# Minibinder design against a PilZ domain-containing protein

The target was a PilZ domain-containing protein from Methylocystaceae.

Target sequence: MSTKMGELARHRALRNRFQAAHKFRIGAHVLCRIGVRAEKAPFRVTGLLPDGGSGFQYRVRGERDGVERVVTESSLEAAM

Starting minibinder: NNMEQEKKIEKVMKKLRDILQEIAKEKGKPQKYVEFYYNKVKSIVEELDEDASKKEIVNFVLELLSLAMPKKDFEIVKEKLKKLLNE

A model of the two together, with the target as the first chain:
């Protein structure tokens, strides 16, 4: 019979595996450039999306403007 | 044990697939949207302990989806999938 601690650890491991393929998690602080030559701006990841043909995609929300965008993993870098 | 657990998981996953298809149709999302969440959840939920109840399976599926789905889509899935617990 599994213990509650063993059961919780297994569930935690499964949750980690569920998210592992995407580099960033929902809630992550990331930087993404808006437009040509613009400095990178801060966003928060609000959704993990499938590969669109050019790698994994993300829904992100701008921390300064509140605007949501869909961006590729390669366009993002960790902010914190 | 395994057969009973597999039947519970199959029922939950079938409902989930139907809900994802509804969302994709209504919001114009491609079929890969459906397969992405469906397959990620299925591969994980099949590893649940053999004695999980239907309620525990539904709650775990929703927990997983909350880690990946945009909020608006997740809330639709949550509302509709929880209906299994009343059927």
């Amino acid at each position: 019979m599994s213990t509650k601690m063993g059961e919780l650890a297994r569930h935690r491991a499964l949750r980690n595996r569920f998210q592992a393929a995407h580099k960033f998690r929902i809630g992550a602080h990331v930087l993404c450039r808006i437009g040509v030559r613009a400095e990178k701006a801060p966003f928060r990841v609000t959704g993990l999306l499938p590969d669109g043909g050019s790698g994994f995609q993300y829904r992100v929300r701008g921390e300064r403007d509140g605007v949501e965008r869909v961006v590729t993993e390669s366009s993002l870098e960790a902010a914190m | 044990n395994n057969m009973e657990q597999e039947k519970k998981i199959e029922k939950v996953m079938k409902k989930l697939r139907d809900i994802l298809q509804e969302i994709a149709k209504e919001k114009g999302k491609p079929q890969k949207y459906v397969e992405f969440y469906y397959n990620k959840v299925k591969s994980i939920v099949e590893e649940l302990d053999e004695d999980a109840s239907k309620k525990e399976i539904v709650n775990f599926v929703l927990e997983l989806l909350s880690l990946a789905m945009p909020k608006k889509d997740f809330e639709i899935v949550k509302e509709k999938l929880k209906k299994l617990l009343n059927e």

All structures and effects on binding described here are computed estimates, and none was measured.

## 1. F36Y/A68V

The predicted effect of F36Y/A68V on binding, judged against the starting sequence, was a large reduction. Binder F36, in helix 2, had rested against target H22, L49 and P50. Binder A68, in helix 3, had touched target F18 and shared a backbone hydrogen bond with target L48. The variant could not be placed reliably, perhaps because an added hydroxyl or a branched side chain crowded these contacts.

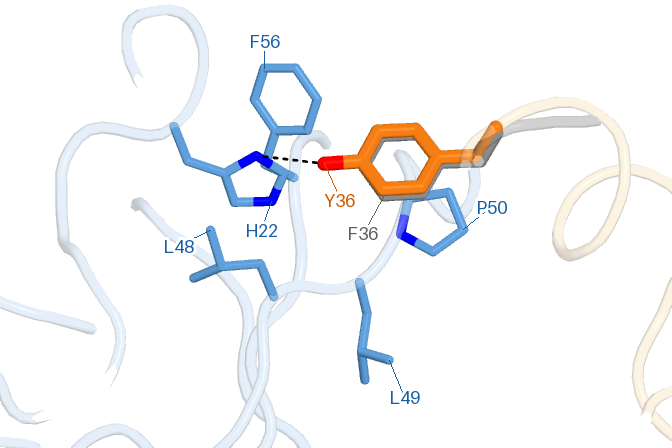
F36Y is shown with the old side chain in gray, the new one in orange, and target residues including H22, L49 and P50 in blue. Dashes in these pictures mark polar contacts in a single prediction; the text counts only contacts that most of the models share.

## 2. Y37R/L48G

Y37R/L48G yielded a much looser predicted binder than the parent sequence. Binder Y37 had hydrogen-bonded to the backbone of target L48, while the binder's own L48, in a loop, had leaned on target H11. Arginine replaced a ring with a flexible, charged chain, and glycine removed a side chain altogether. Either might explain why no dependable complex emerged.

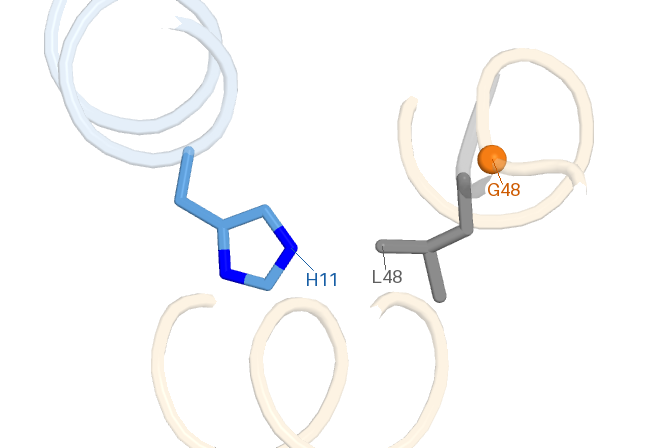
L48G is shown near target H11, with the variant laid onto the parent's pose.

## 3. F60L/P70E

With F60L/P70E, the binder greatly underperformed the parent sequence in the prediction. Binder F60 had covered H11 and L14 on the target helix, and the loop residue P70 had met target G47 and R59. Glutamate could in principle pair with that arginine, but the binding mode became uncertain. Losing either the aromatic surface or proline's rigidity may have mattered.

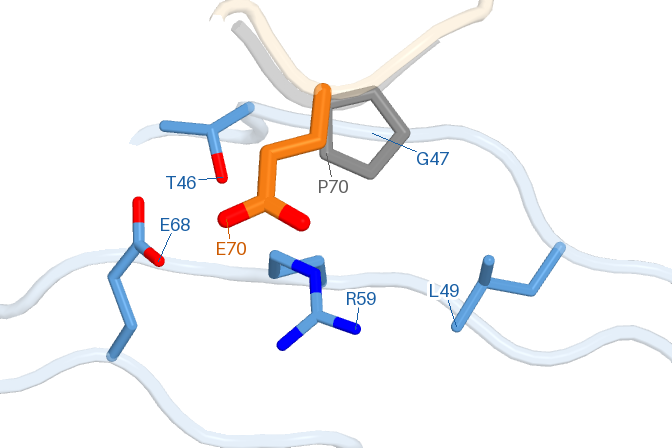
P70E is shown with target T46, G47, R59 and E68.

## 4. F36Y/P70R

The F36Y/P70R variant was expected to bind less tightly than the parent sequence, and its position on the target was unresolved. Both variants containing F36Y had now lost a clear pose. This suggested that a hydroxyl suited the largely nonpolar patch at target L49 and P50 poorly, although each variant carried a second change.

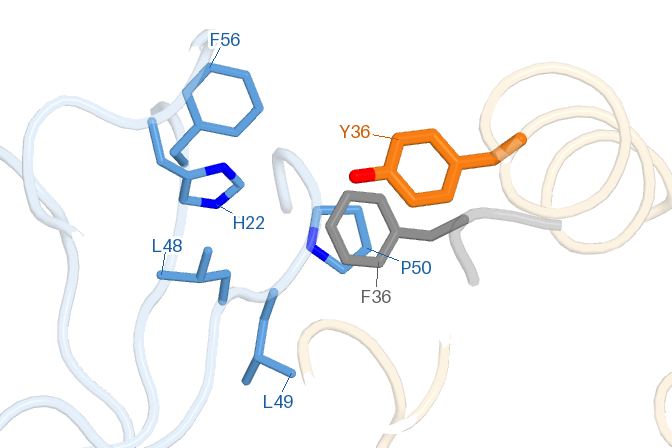
F36Y is shown with target H22, L49, P50 and F56.

## 5. I44E/D51K

For I44E/D51K, the computed effect on binding was a steep reduction. Binder I44, in helix 2, had lain against target L14 and R17, whereas binder D51 had no lasting contact. No convincing complex formed. The cost of burying a carboxylate beside a leucine plausibly outweighed any attraction to R17.

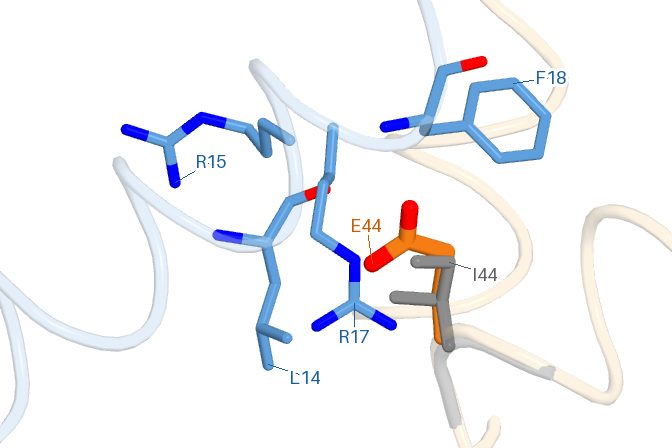
I44E is shown with target L14, R17 and F18, with the variant laid onto the parent's pose.

## 6. I44Y/L67Q

I44Y/L67Q gave a far looser modelled binder, with no trustworthy placement. Binder L67, in helix 3, had contacted target R15, F18 and Q19, and glutamine made this position polar. Tyrosine at binder position 44 put a bulky ring where a compact aliphatic group had fitted. Either could have disturbed packing along the target helix.

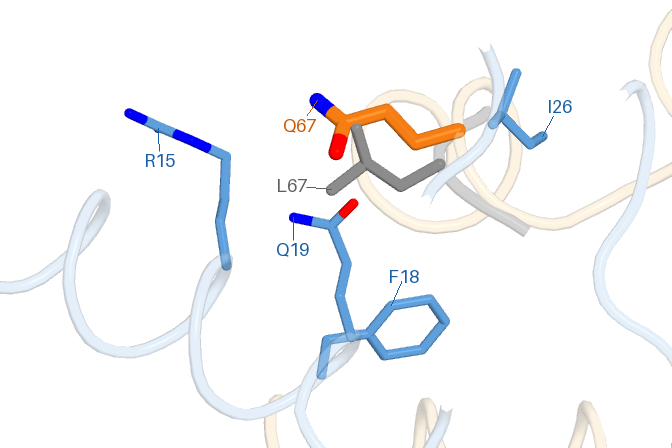
L67Q is shown with target R15, F18 and Q19, with the variant laid onto the parent's pose.

## 7. K40S/D51E

Carrying K40S/D51E, the binder was predicted to fall far below the parent sequence. Binder K40 had both lain against target F18 and hydrogen-bonded to its backbone. Serine was probably too short for either job, while D51E was a conservative change at a position without steady contacts. The uncertain pose left that explanation unconfirmed.

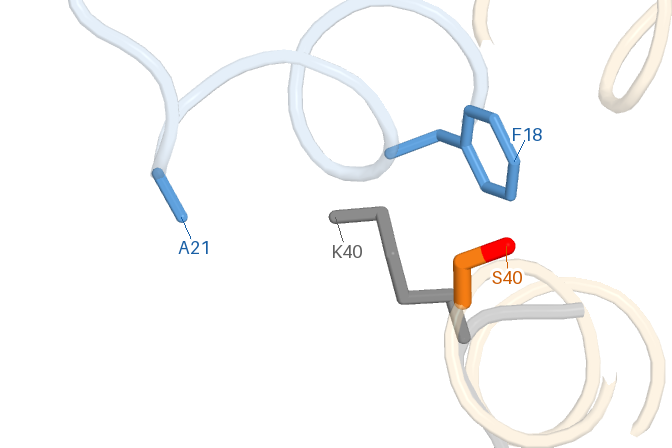
K40S is shown with target F18 and A21, with the variant laid onto the parent's pose.

## 8. E46K/E63D

The E46K/E63D variant was expected to bind more tightly than the parent sequence. Binder D63, in helix 3, kept the packing and salt bridge that glutamate had made with target R15. Binder position 46 had no steady contact before or after its charge reversal. The contacts therefore did not explain the gain. Both changes were carried forward as the new parent sequence.

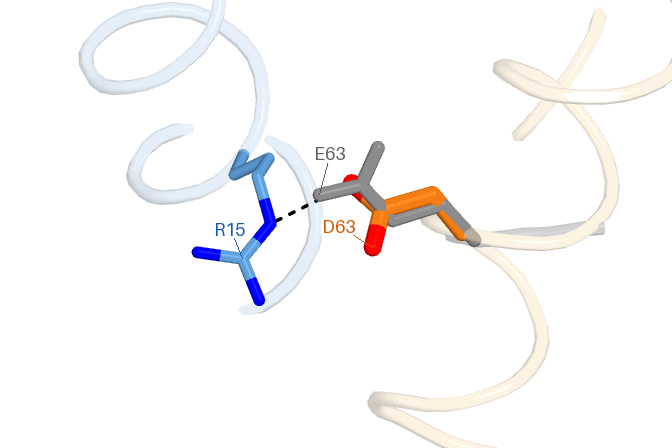
E63D is shown with target R15.

## 9. Y33D/K40R

The predicted effect of Y33D/K40R was a large improvement over the parent sequence. Binder R40 kept both of lysine's interactions with target F18 and added a hydrogen bond to target H22, consistent with the longer reach and extra donors of a guanidinium group. Binder Y33 had grazed target P50, and D33 grazed both L49 and P50. Binder K32 also settled against P50. The two changes could not be credited separately, and both entered the parent sequence.

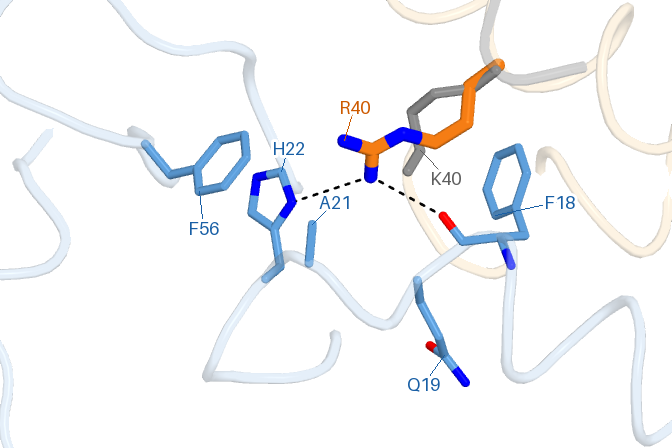
K40R is shown with target F18, Q19, A21 and H22.

## 10. N59D/P70R

N59D/P70R yielded a looser predicted binder than the updated parent sequence. Binder position 59 made no steady contact in either form. Binder R70 gave up proline's contact with target G47 and formed a salt bridge with target E68, but it also lay against target R59. Repulsion between the arginines, or a floppier loop, may have offset the new ion pair.

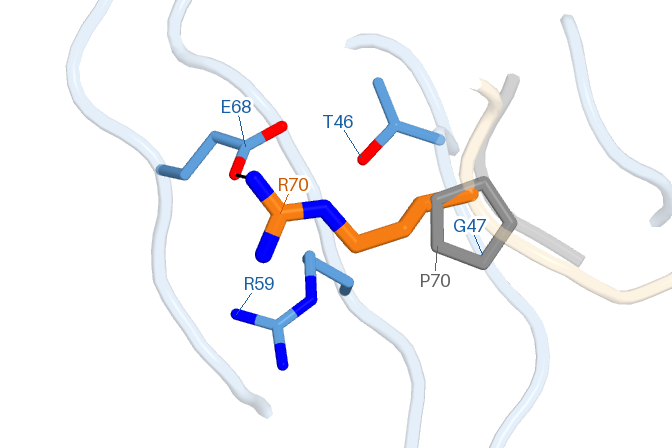
P70R is shown with target G47, R59 and E68.

## 11. I44R/L64I

With I44R/L64I, the modelled binder badly underperformed the parent sequence and had no well-defined pose. Binder I44 had touched target L14, R17 and F18, and binder L64 had touched R15 and F18. Arginine would bring like charge toward R17, while isoleucine would move a branch closer to the helix backbone. Three different replacements of I44 had now accompanied large losses, suggesting a need for compact, nonpolar packing.

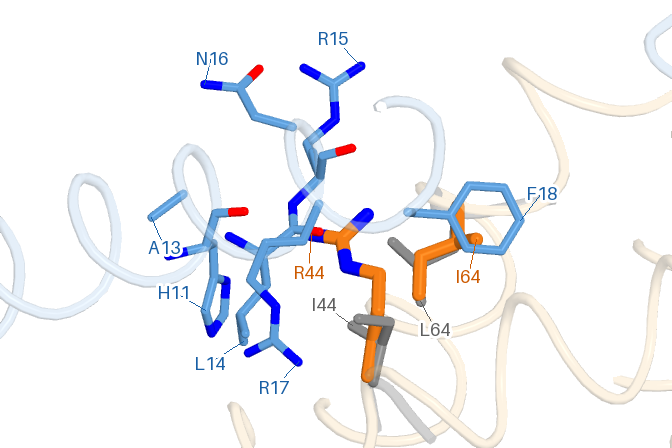
I44R and L64I are shown with target L14, R15, R17 and F18, with the variant laid onto the parent's pose.

## 12. F60I/L85I

The F60I/L85I variant was expected to bind much less tightly than the parent sequence. Binder I60 only brushed target H11 and L14, which phenylalanine had covered, and position 85 remained without steady contacts. Binder L64 gained contact with L14, but binder E47 and L48 lost their packing against L14 and H11, respectively. The ring may have helped to seat this end of the interface.

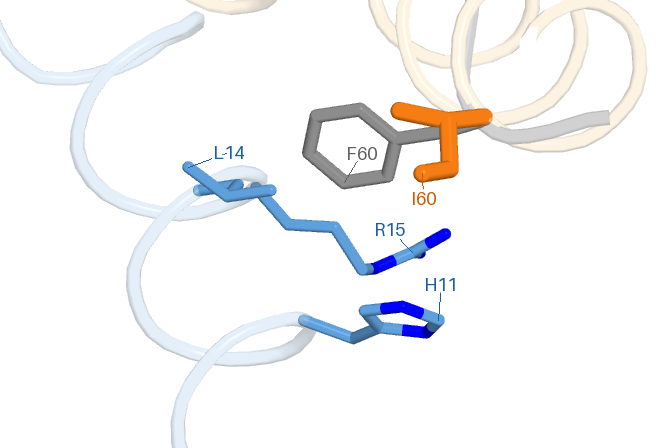
F60I is shown with target H11, L14 and R15.

## 13. V41I/P70R

The computed effect of V41I/P70R on binding was a large reduction. Binder V41 had sat against target F18, and binder P70 against target G47. This variant could not be positioned with confidence. Because P70R had allowed a defined complex in variant 10, crowding of F18 by isoleucine's extra carbon was a reasonable suspect.

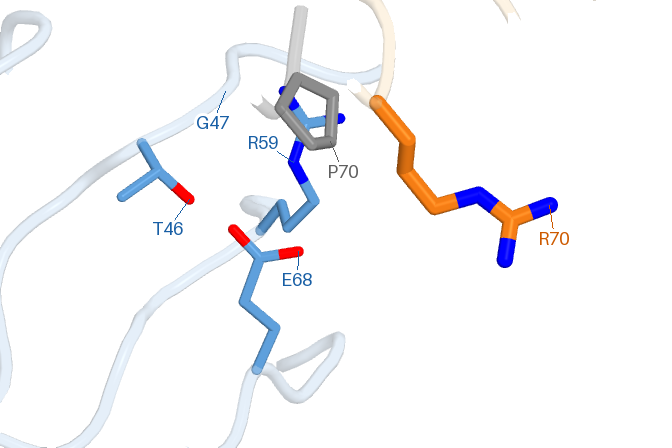
P70R is shown with target T46, G47, R59 and E68.

## 14. F60I/P70R

F60I/P70R produced a much looser predicted binder. Binder I60 kept contact with target H11 and L14 this time, and R70 again lay by target R59 while pairing with E68. Binder L48 and L64 reached target L14, and binder E50 formed a salt bridge with target R10. However, binder K32 left target P50, V41 left F18, and Y37 lost its backbone hydrogen bond. The new contacts apparently did not make up for these losses along helix 2.

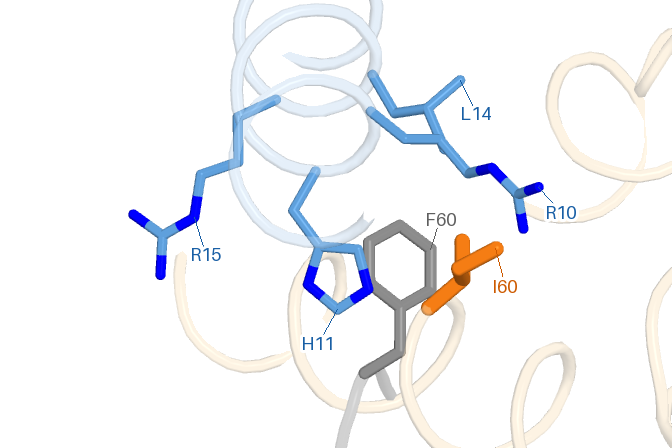
F60I is shown with target R10, H11, L14 and R15.

## 15. E10N/V41I

Given E10N/V41I, the binder was predicted to perform far worse than the parent sequence. Binder E10, in helix 1, had no steady target contact. As in the other V41I variant, no reliable pose was found. This strengthened the inference that there was little spare room beside target F18, though an effect of E10N on the fold remained possible.

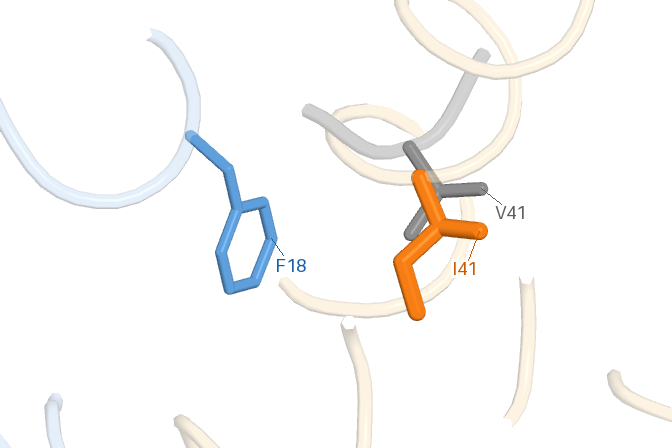
V41I is shown with target F18.

## 16. P70R/K78R

The P70R/K78R variant was expected to bind far less tightly than the parent sequence. Binder R70 once more traded target G47 for a salt bridge with E68 and a like-charge encounter with R59. Binder position 78, in helix 4, had no steady contact before or after. These contacts did not explain why the loss exceeded that of variant 10.

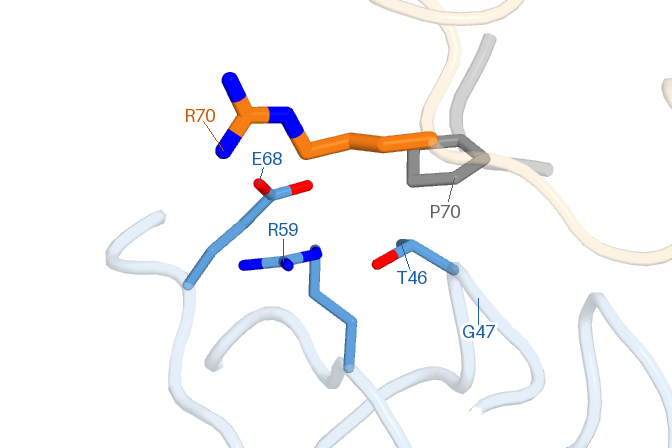
P70R is shown with target G47, R59 and E68.

## 17. D33E/R40V

The predicted effect of D33E/R40V was a sharp reduction in binding, with an uncertain pose. Binder D33 had only skimmed target L49 and P50, whereas R40 had hydrogen-bonded to target H22 and the F18 backbone. A valine side chain could make neither bond. Together with the K40S variant, this pointed toward a long hydrogen-bond donor at position 40.

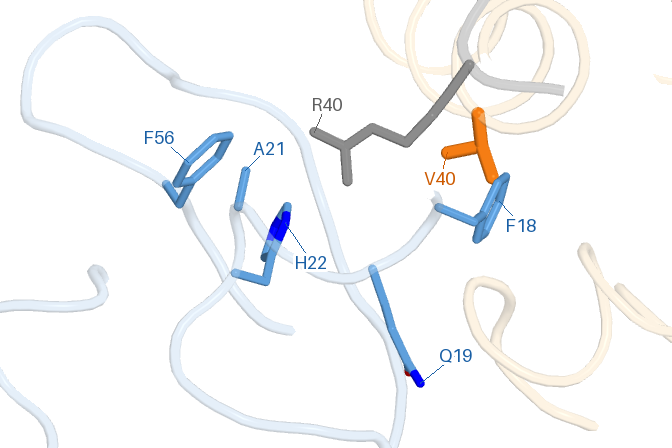
R40V is shown with target F18, A21 and H22, with the variant laid onto the parent's pose.

## 18. K32I/E47Q

K32I/E47Q yielded a far looser modelled binder than the parent sequence. Binder I32 lost lysine's contact with target P50. Binder Q47 retained the backbone hydrogen bond to target R10 and the packing against L14, but the salt bridge with R17 became an ordinary hydrogen bond. Lost reach, lost charge or both could have been responsible.

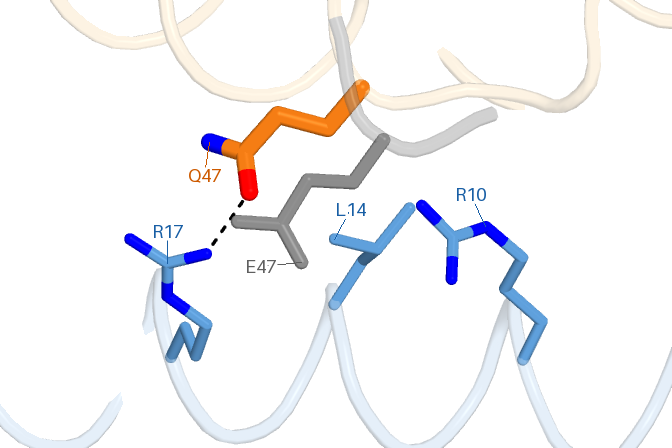
E47Q is shown with target R10, L14 and R17.

## What the predictions favored

The best design was variant 9, which carried Y33D/K40R/E46K/E63D. It had a confidently modelled interface and was predicted to bind far better than the starting sequence.

Final minibinder: NNMEQEKKIEKVMKKLRDILQEIAKEKGKPQKDVEFYYNRVKSIVKELDEDASKKEIVNFVLDLLSLAMPKKDFEIVKEKLKKLLNE

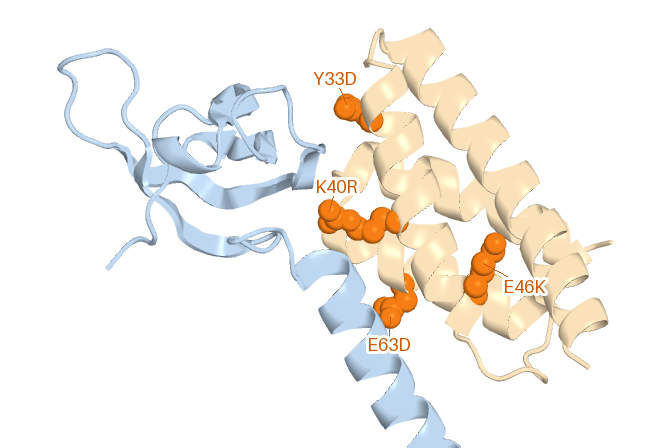
The final complex is shown with the target in pale blue, the binder in pale orange, and side chains that differ from the start as orange spheres.

Because changes came in pairs, the preferences at single positions were inferences. The predictions favored a close nonpolar fit around target F18 and L14, supplied by binder V41, I44, L64, L67 and A68. They also favored phenylalanine at binder position 60, over target H11 and L14, and at position 36, over H22, L49 and P50. Binder L48 covered target H11, and P70 met G47.

Around this core, the favored design had a long, basic donor, R40, reaching target H22 and the F18 backbone. Binder Y37 and the A68 backbone hydrogen-bonded to the main chain of target L48. Acidic binder residues E47, D49 and D63 paired with target R17, R10 and R15, respectively.

The predictions argued against charge or a large ring at binder position 44, added bulk at 41, and short side chains at 40. They also disfavored giving up the ring at 60 or the charge at 47, and placing arginine at 70 beside target R59, even where it gained a salt bridge.